Q: A phenylalanine ringed by binder side chains marks this site on the target, a VOC domain-containing protein.

The target sequence is MNYDNFFYPAEDLDESKKFYNEVLELPIKFDFSQKGMIAFNVGNEEAAIIIKDKQKFPDIQPSVWIEVENVQTTYEKLLKKNVKFRSKPFKIPTGWVVELYDPSGNIIGITDYNTE

The starting minibinder is SEKEIIRAEFAKALRIADEAAAHMEDPEDKENFESYVDYLERRFNRSTDEAEMASLLRQLRRVAPVVYLSDSEYFRRQ

How are candidates compared?

A: Each is set against the parent sequence, the best design so far. The structures, and whether binding rises, falls or holds, are computed rather than measured. Mutated residues are the binder's, and the partners they touch are the target's.

Q: What about isoleucine in place of Phe33, serine in place of Val63 and threonine in place of Tyr68? Phe33 touches Phe32, Val63 touches Phe30 and Phe32, and Tyr68 meets Pro93.

A: Computed binding holds level, so the parent stays. Ser63 loses Phe32, but the smaller side chains keep their other partners, which may be enough.

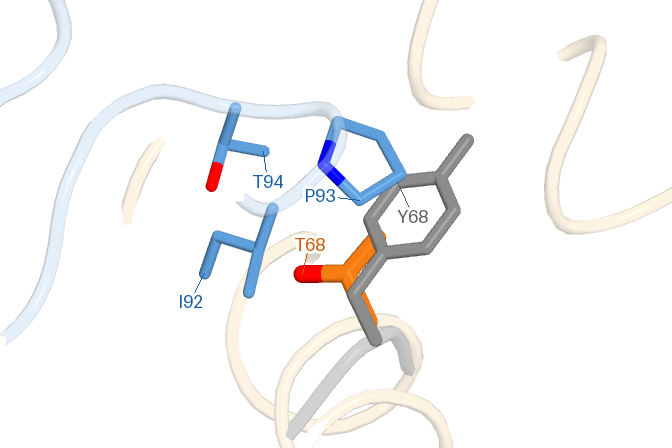
Threonine in place of Tyr68 near target Pro93, with the old side chain gray, the new one orange and target residues blue. Here and below, any dashes link polar atoms that lie close in one sampled model; a bond that most other predictions lack is treated as absent in the text.

Q: And phenylalanine alone in place of Tyr68, against Pro93?

A: Computed binding is essentially unchanged, and the mutation is set aside. The ring reaches Ile92 and Thr94 as well, without evident benefit.

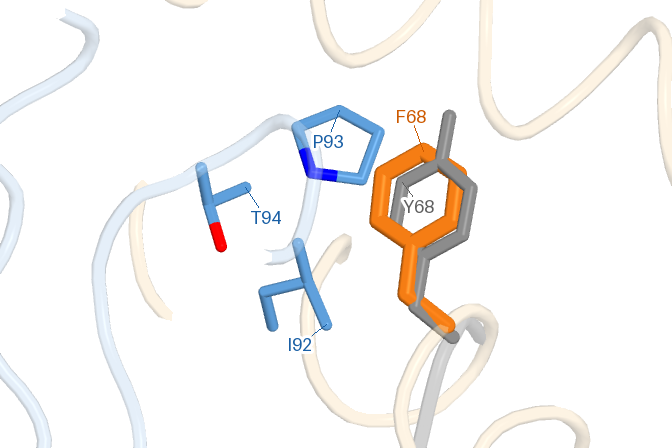
Phenylalanine in place of Tyr68 beside target Ile92, Pro93 and Thr94.

Q: Suppose that mutation comes with leucine in place of Glu9, which has no steady partner, and serine in place of Asp26, which touches Gln34?

A: Computed binding goes up, and all three enter the parent sequence. Leu9 has no partner either, Ser26 keeps Gln34, and Phe68 spans Ile92 to Thr94. Since Phe68 alone is neutral, the gain presumably needs at least one companion, though their contacts don't show why.

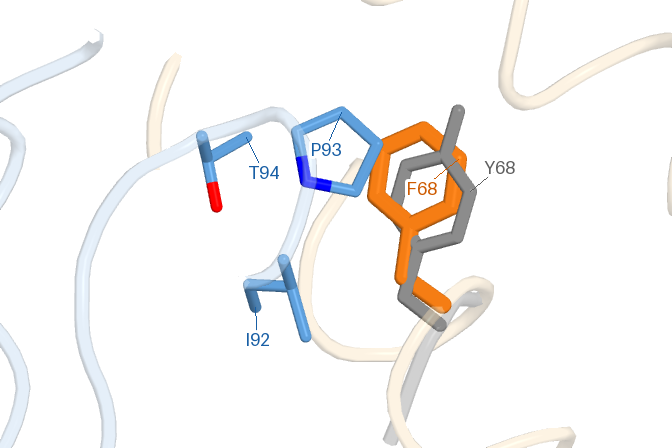
Phenylalanine in place of Tyr68 in this candidate, with target Ile92, Pro93 and Thr94.

Q: Next, leucine in place of Ser26, tyrosine in place of Glu28 and arginine in place of Ser55? Ser26 touches Gln34, Glu28 grazes it, and Ser55 hydrogen-bonds to Glu46.

A: Computed binding goes down sharply, and no reliable complex emerges. Larger side chains may crowd the Gln34 loop, but no single mutation can be blamed.

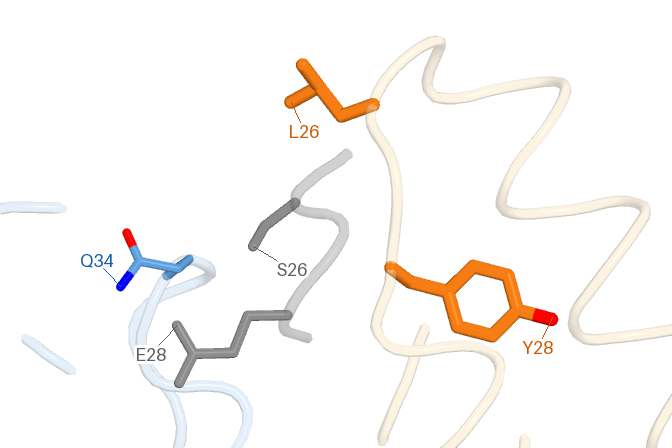
Leucine in place of Ser26 and tyrosine in place of Glu28, overlaid on the parent's pose near target Gln34.

Q: How about methionine in place of Glu19, asparagine in place of Ser55 and alanine in place of Arg58? Glu19 touches Pro93, while Ser55 hydrogen-bonds to Glu46 and Arg58 forms a salt bridge with it.

A: Computed binding goes down. Met19 and Asn55 preserve their contacts, whereas Ala58 merely rests against Glu46. The lost charge pair may contribute in this combination.

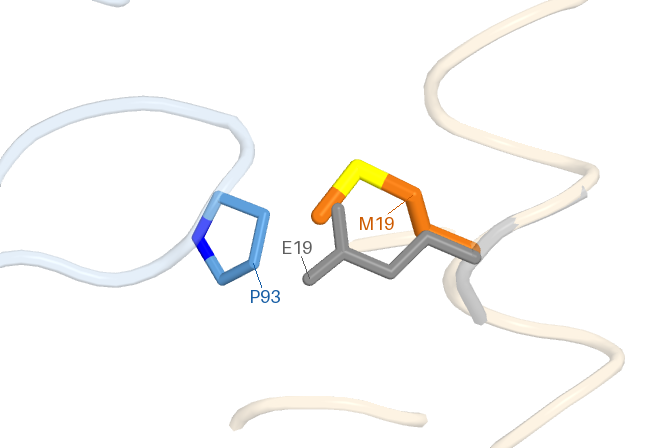
Methionine in place of Glu19 beside target Pro93.

Q: What of aspartate in place of Glu19, proline in place of Asp29 and tyrosine in place of Phe75? Glu19 touches Pro93, Phe75 touches Ile92 and Pro93, and Asp29 hydrogen-bonds to the backbone of Ser33, Gln34 and Lys35.

A: Computed binding goes far down, leaving the binder's placement uncertain. Proline is a plausible cause, since its side chain cannot accept those hydrogen bonds.

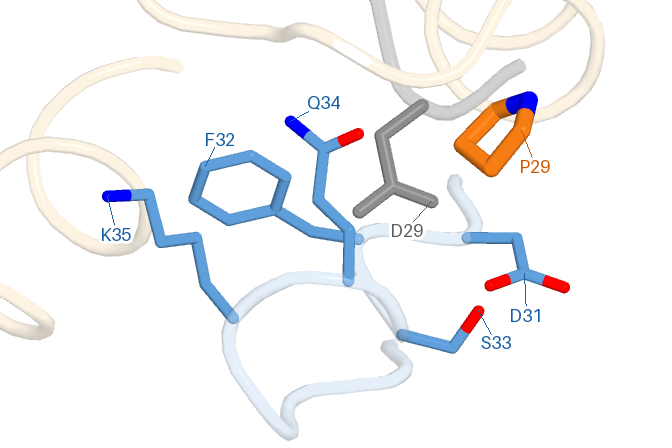
Proline in place of Asp29 beside target Asp31 through Lys35.

Q: And threonine in place of Ile16, proline in place of Arg62 and lysine in place of Arg76? Ile16 touches Pro93, Arg76 touches Phe90, and Arg62 forms salt bridges with Asp4, Glu46 and Glu67.

A: Computed binding goes down steeply, with no dependable pose. A proline in the middle of the binder's third helix probably distorts its main contact surface.

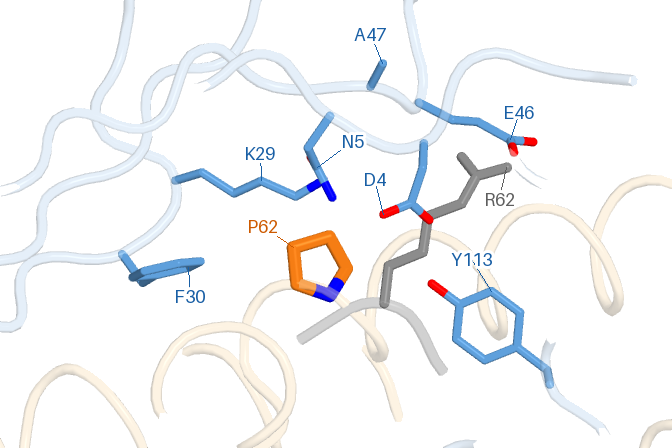
Proline in place of Arg62 near target Asp4, Glu46 and Tyr113.

Q: What about lysine in place of Ser55, glycine in place of Arg58 and methionine in place of Arg62? All three originals engage Glu46.

A: Computed binding stays about the same, and so the parent remains. Gly58 has no partner, Met62 lies against Asp4 and Glu46, and Lys55 touches Glu46 and hydrogen-bonds to the Asn44 backbone. The salt bridges seem dispensable here, perhaps because lysine compensates.

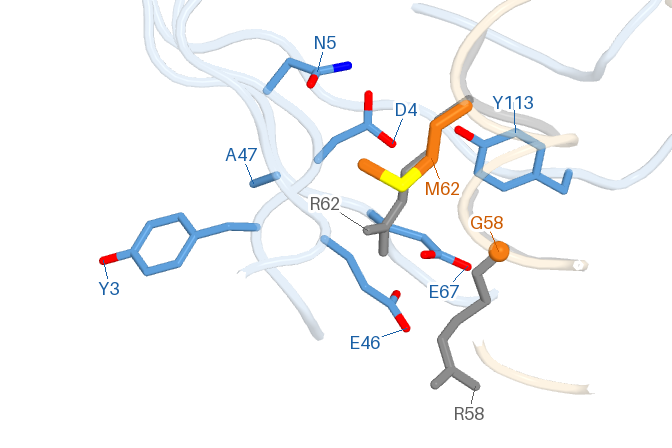
Methionine in place of Arg62 and glycine in place of Arg58 near target Asp4, Glu46 and Glu67.

Q: Then lysine in place of Ile16, alanine in place of Val67 and threonine in place of Ser70? Ile16 touches Pro93, Val67 touches Phe32, and Ser70 sits against Met37 and Phe57 while hydrogen-bonding to Lys35.

A: Computed binding goes down heavily, and the binder finds no convincing placement. Lost hydrophobic packing or crowding at position 70 could be responsible.

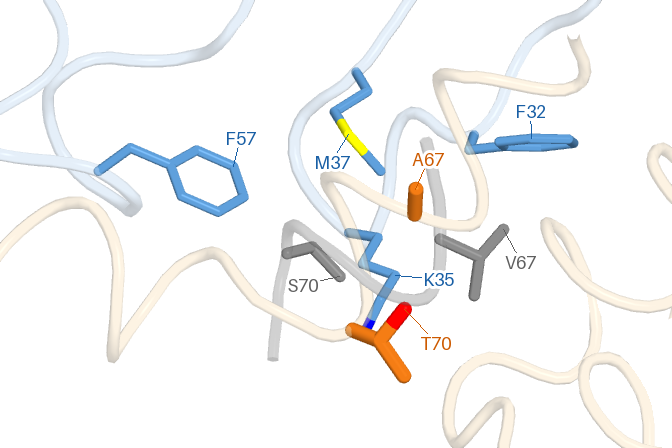
Threonine in place of Ser70 and alanine in place of Val67, overlaid on the parent's pose near target Phe32, Lys35, Met37 and Phe57.

Q: How about leucine in place of Met24, leucine in place of Val66 and arginine in place of Phe75? Met24 touches Phe32 and Lys35; Val66 meets Phe30, Met37 and Ile50; Phe75 covers Ile92 and Pro93.

A: Computed binding goes up, making this the parent sequence. Leu24 keeps only Lys35 and Arg75 has no steady partner, but Leu66 adds Phe7. Better filling of that hydrophobic patch is a likely reason, though it isn't isolated.

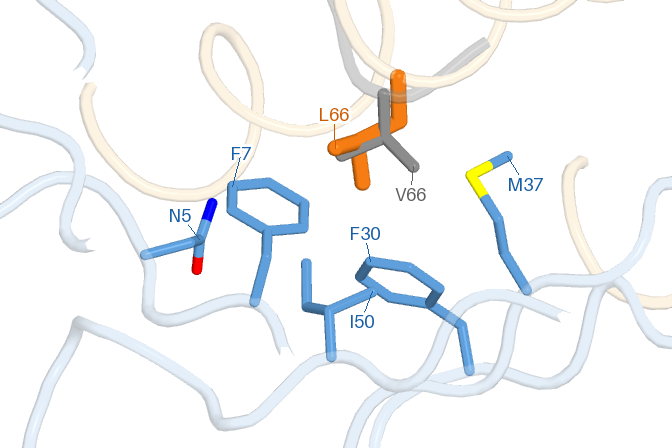
Leucine in place of Val66 among target Phe7, Phe30, Met37 and Ile50.

Q: What of phenylalanine in place of Arg61, tryptophan in place of Phe68 and asparagine in place of Asp71? Arg61 touches Tyr113, Phe68 spans Ile92 to Thr94, and Asp71 pairs with Lys35.

A: Computed binding goes down a long way. Phe61 adds Thr94 and Thr115, but Trp68 loses Thr94 and Asn71 loses the salt bridge. Those losses may outweigh the added packing.

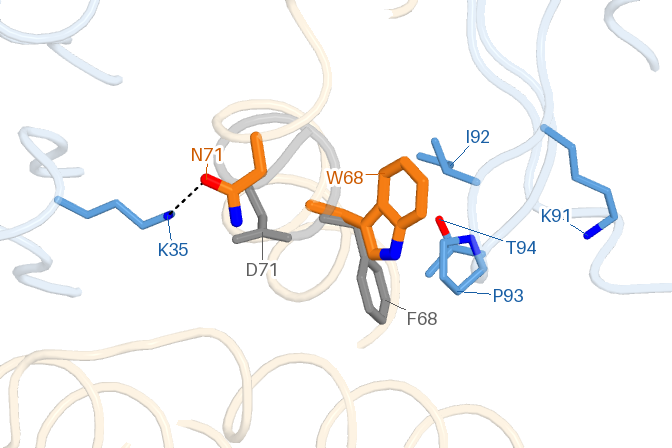
Tryptophan in place of Phe68 and asparagine in place of Asp71 near target Lys35, Ile92 and Pro93.

Q: And leucine in place of Ile16, tyrosine in place of Arg62 and methionine in place of Phe68? Ile16 grazes the Pro93 loop, Phe68 covers it, and Arg62 holds the acidic cluster around Asp4.

A: Computed binding goes down greatly, and the binder shifts. Tyr62 trades salt bridges for packing against Ile50 and Tyr113, while Leu16 and Met68 lack steady partners. Two anchors seem to loosen together.

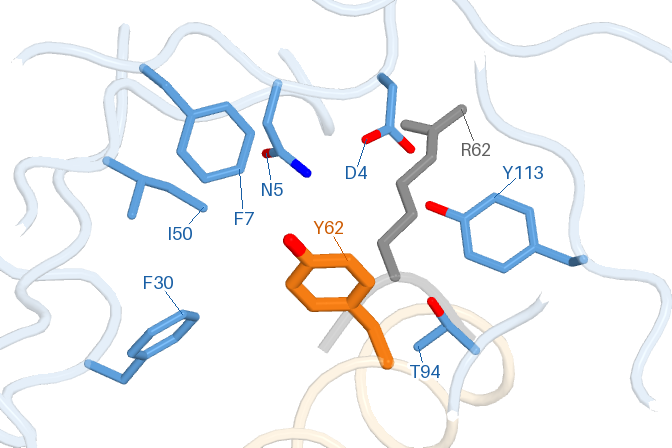
Tyrosine in place of Arg62 near target Asp4, Ile50 and Tyr113.

Q: At those same contacts, what about glutamine in place of Ile16, serine in place of Arg62 and methionine in place of Phe68?

A: Again computed binding goes far down and the pose moves. Gln16 and Ser62 only brush the target, and Met68 keeps just Pro93. Both candidates lack the ring at 68, a reasonable suspect given that Arg62 can be replaced in another setting.

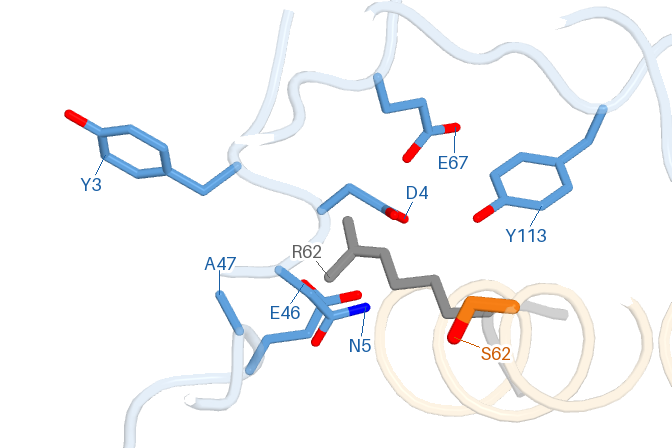
Serine in place of Arg62 near target Asp4, Asn5 and Tyr113.

Q: What about glycine in place of Pro65, which rests on Thr94?

A: Computed binding goes up substantially, and glycine joins the parent sequence. It only skims Ile92 and Thr94, but binder His23 and Gln59 gain hydrogen bonds to Lys35 and Lys29, respectively, and binder Asn32 reaches Phe32. Removing a mid-helix proline may relieve strain or let the helix settle closer.

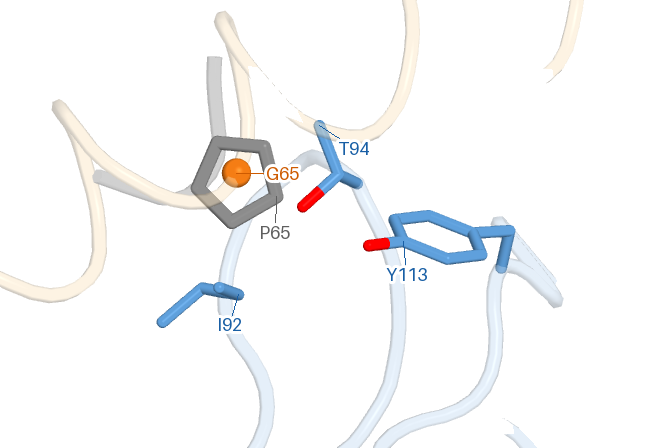
Glycine in place of Pro65 near target Ile92, Thr94 and Tyr113.

Q: Next, tyrosine in place of His23, leucine in place of Phe33 and asparagine in place of Arg76? Their respective partners are Lys35, Phe32 and Phe90.

A: Computed binding hardly moves, and the parent stays. Asn76 loses Phe90, Leu33 keeps Phe32, and Tyr23 retains the Lys35 bond, presumably because it uses the binder's backbone.

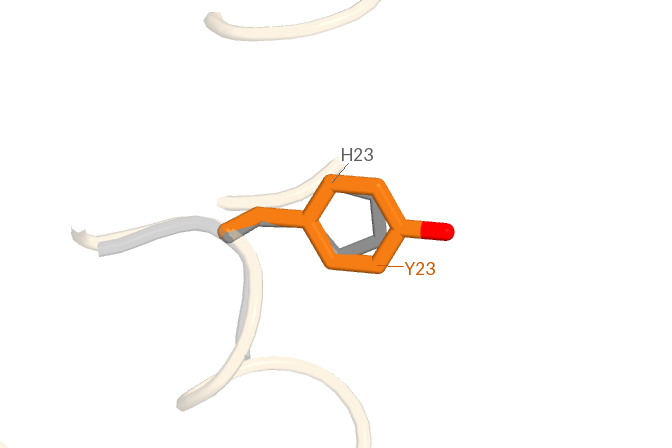
Tyrosine in place of His23, with no target residue near enough to draw.

Q: How about histidine in place of Arg61, serine in place of Val63 and isoleucine in place of Leu66? Arg61 touches Tyr113, Val63 touches Phe30 and Phe32, and Leu66 fills the hydrophobic patch.

A: Computed binding goes down. His61 and Ile66 keep their partners, but Ser63 and binder Asn32 lose Phe32, and binder His23 loses its bond. Ser63 is tolerated in an earlier candidate, so the combination may matter.

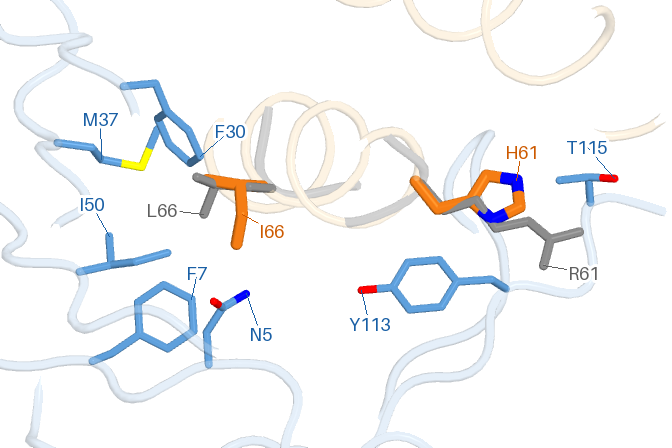
Isoleucine in place of Leu66 and histidine in place of Arg61 near target Phe7, Phe30, Ile50 and Tyr113.

Q: And proline in place of Glu19, lysine in place of Arg62 and aspartate in place of Gln78? Glu19 grazes Pro93, Gln78 grazes Ser87, and Arg62 bridges the acidic cluster.

A: Computed binding is about level, so the parent stands. Pro19 and Asp78 have no steady partners. Lys62 loses the salt bridges but hydrogen-bonds to the backbone of Tyr3 and Asp4, which may suffice.

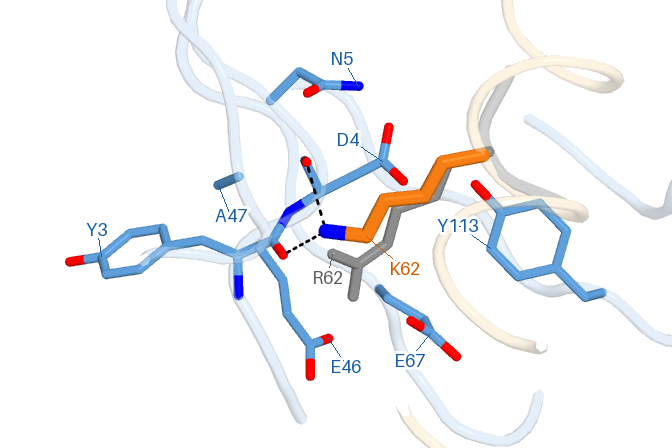
Lysine in place of Arg62 near target Tyr3, Asp4 and Glu46.

Q: Which design comes out best?

A: The one carrying Leu9, Leu24, Ser26, Gly65, Leu66, Phe68 and Arg75. Its computed binding is far above the start's, and its interface is confidently predicted.

Its sequence is SEKEIIRALFAKALRIADEAAAHLESPEDKENFESYVDYLERRFNRSTDEAEMASLLRQLRRVAGLVFLSDSEYRRRQ

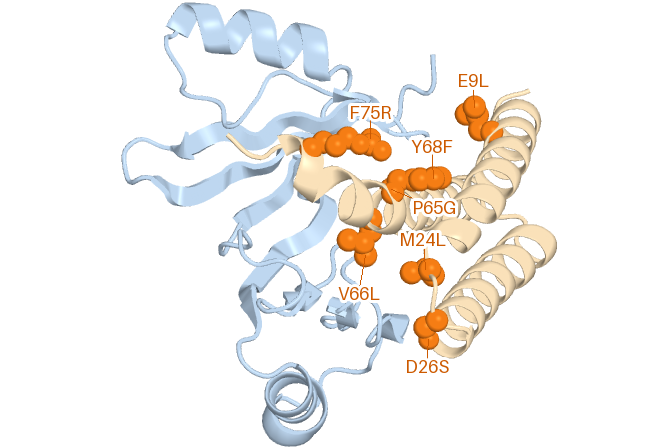
The whole final complex, with the target pale blue, the binder pale orange and side chains that differ from the start as orange spheres.

Q: What does this target want from a binder?

A: The predictions favor a helix laid across its hydrophobic face, with glycine rather than proline at binder position 65, the only gain traced to a single mutation. With less certainty, they favor leucine at 66 against target Phe7, Phe30, Met37 and Ile50, phenylalanine at 68 on the Pro93 loop, and nonpolar side chains at 33, 63 and 67 around target Phe32.

At the rim, they favor keeping binder Asp29 for backbone hydrogen bonds, a small Ser70, Asp71 opposite target Lys35, and some positive charge facing the acidic cluster, though not necessarily arginine at 62. They disfavor candidates with proline at 29 or 62, bulky residues at 26 and 28, or methionine or tryptophan at 68, although each of those warnings rests on combined mutations.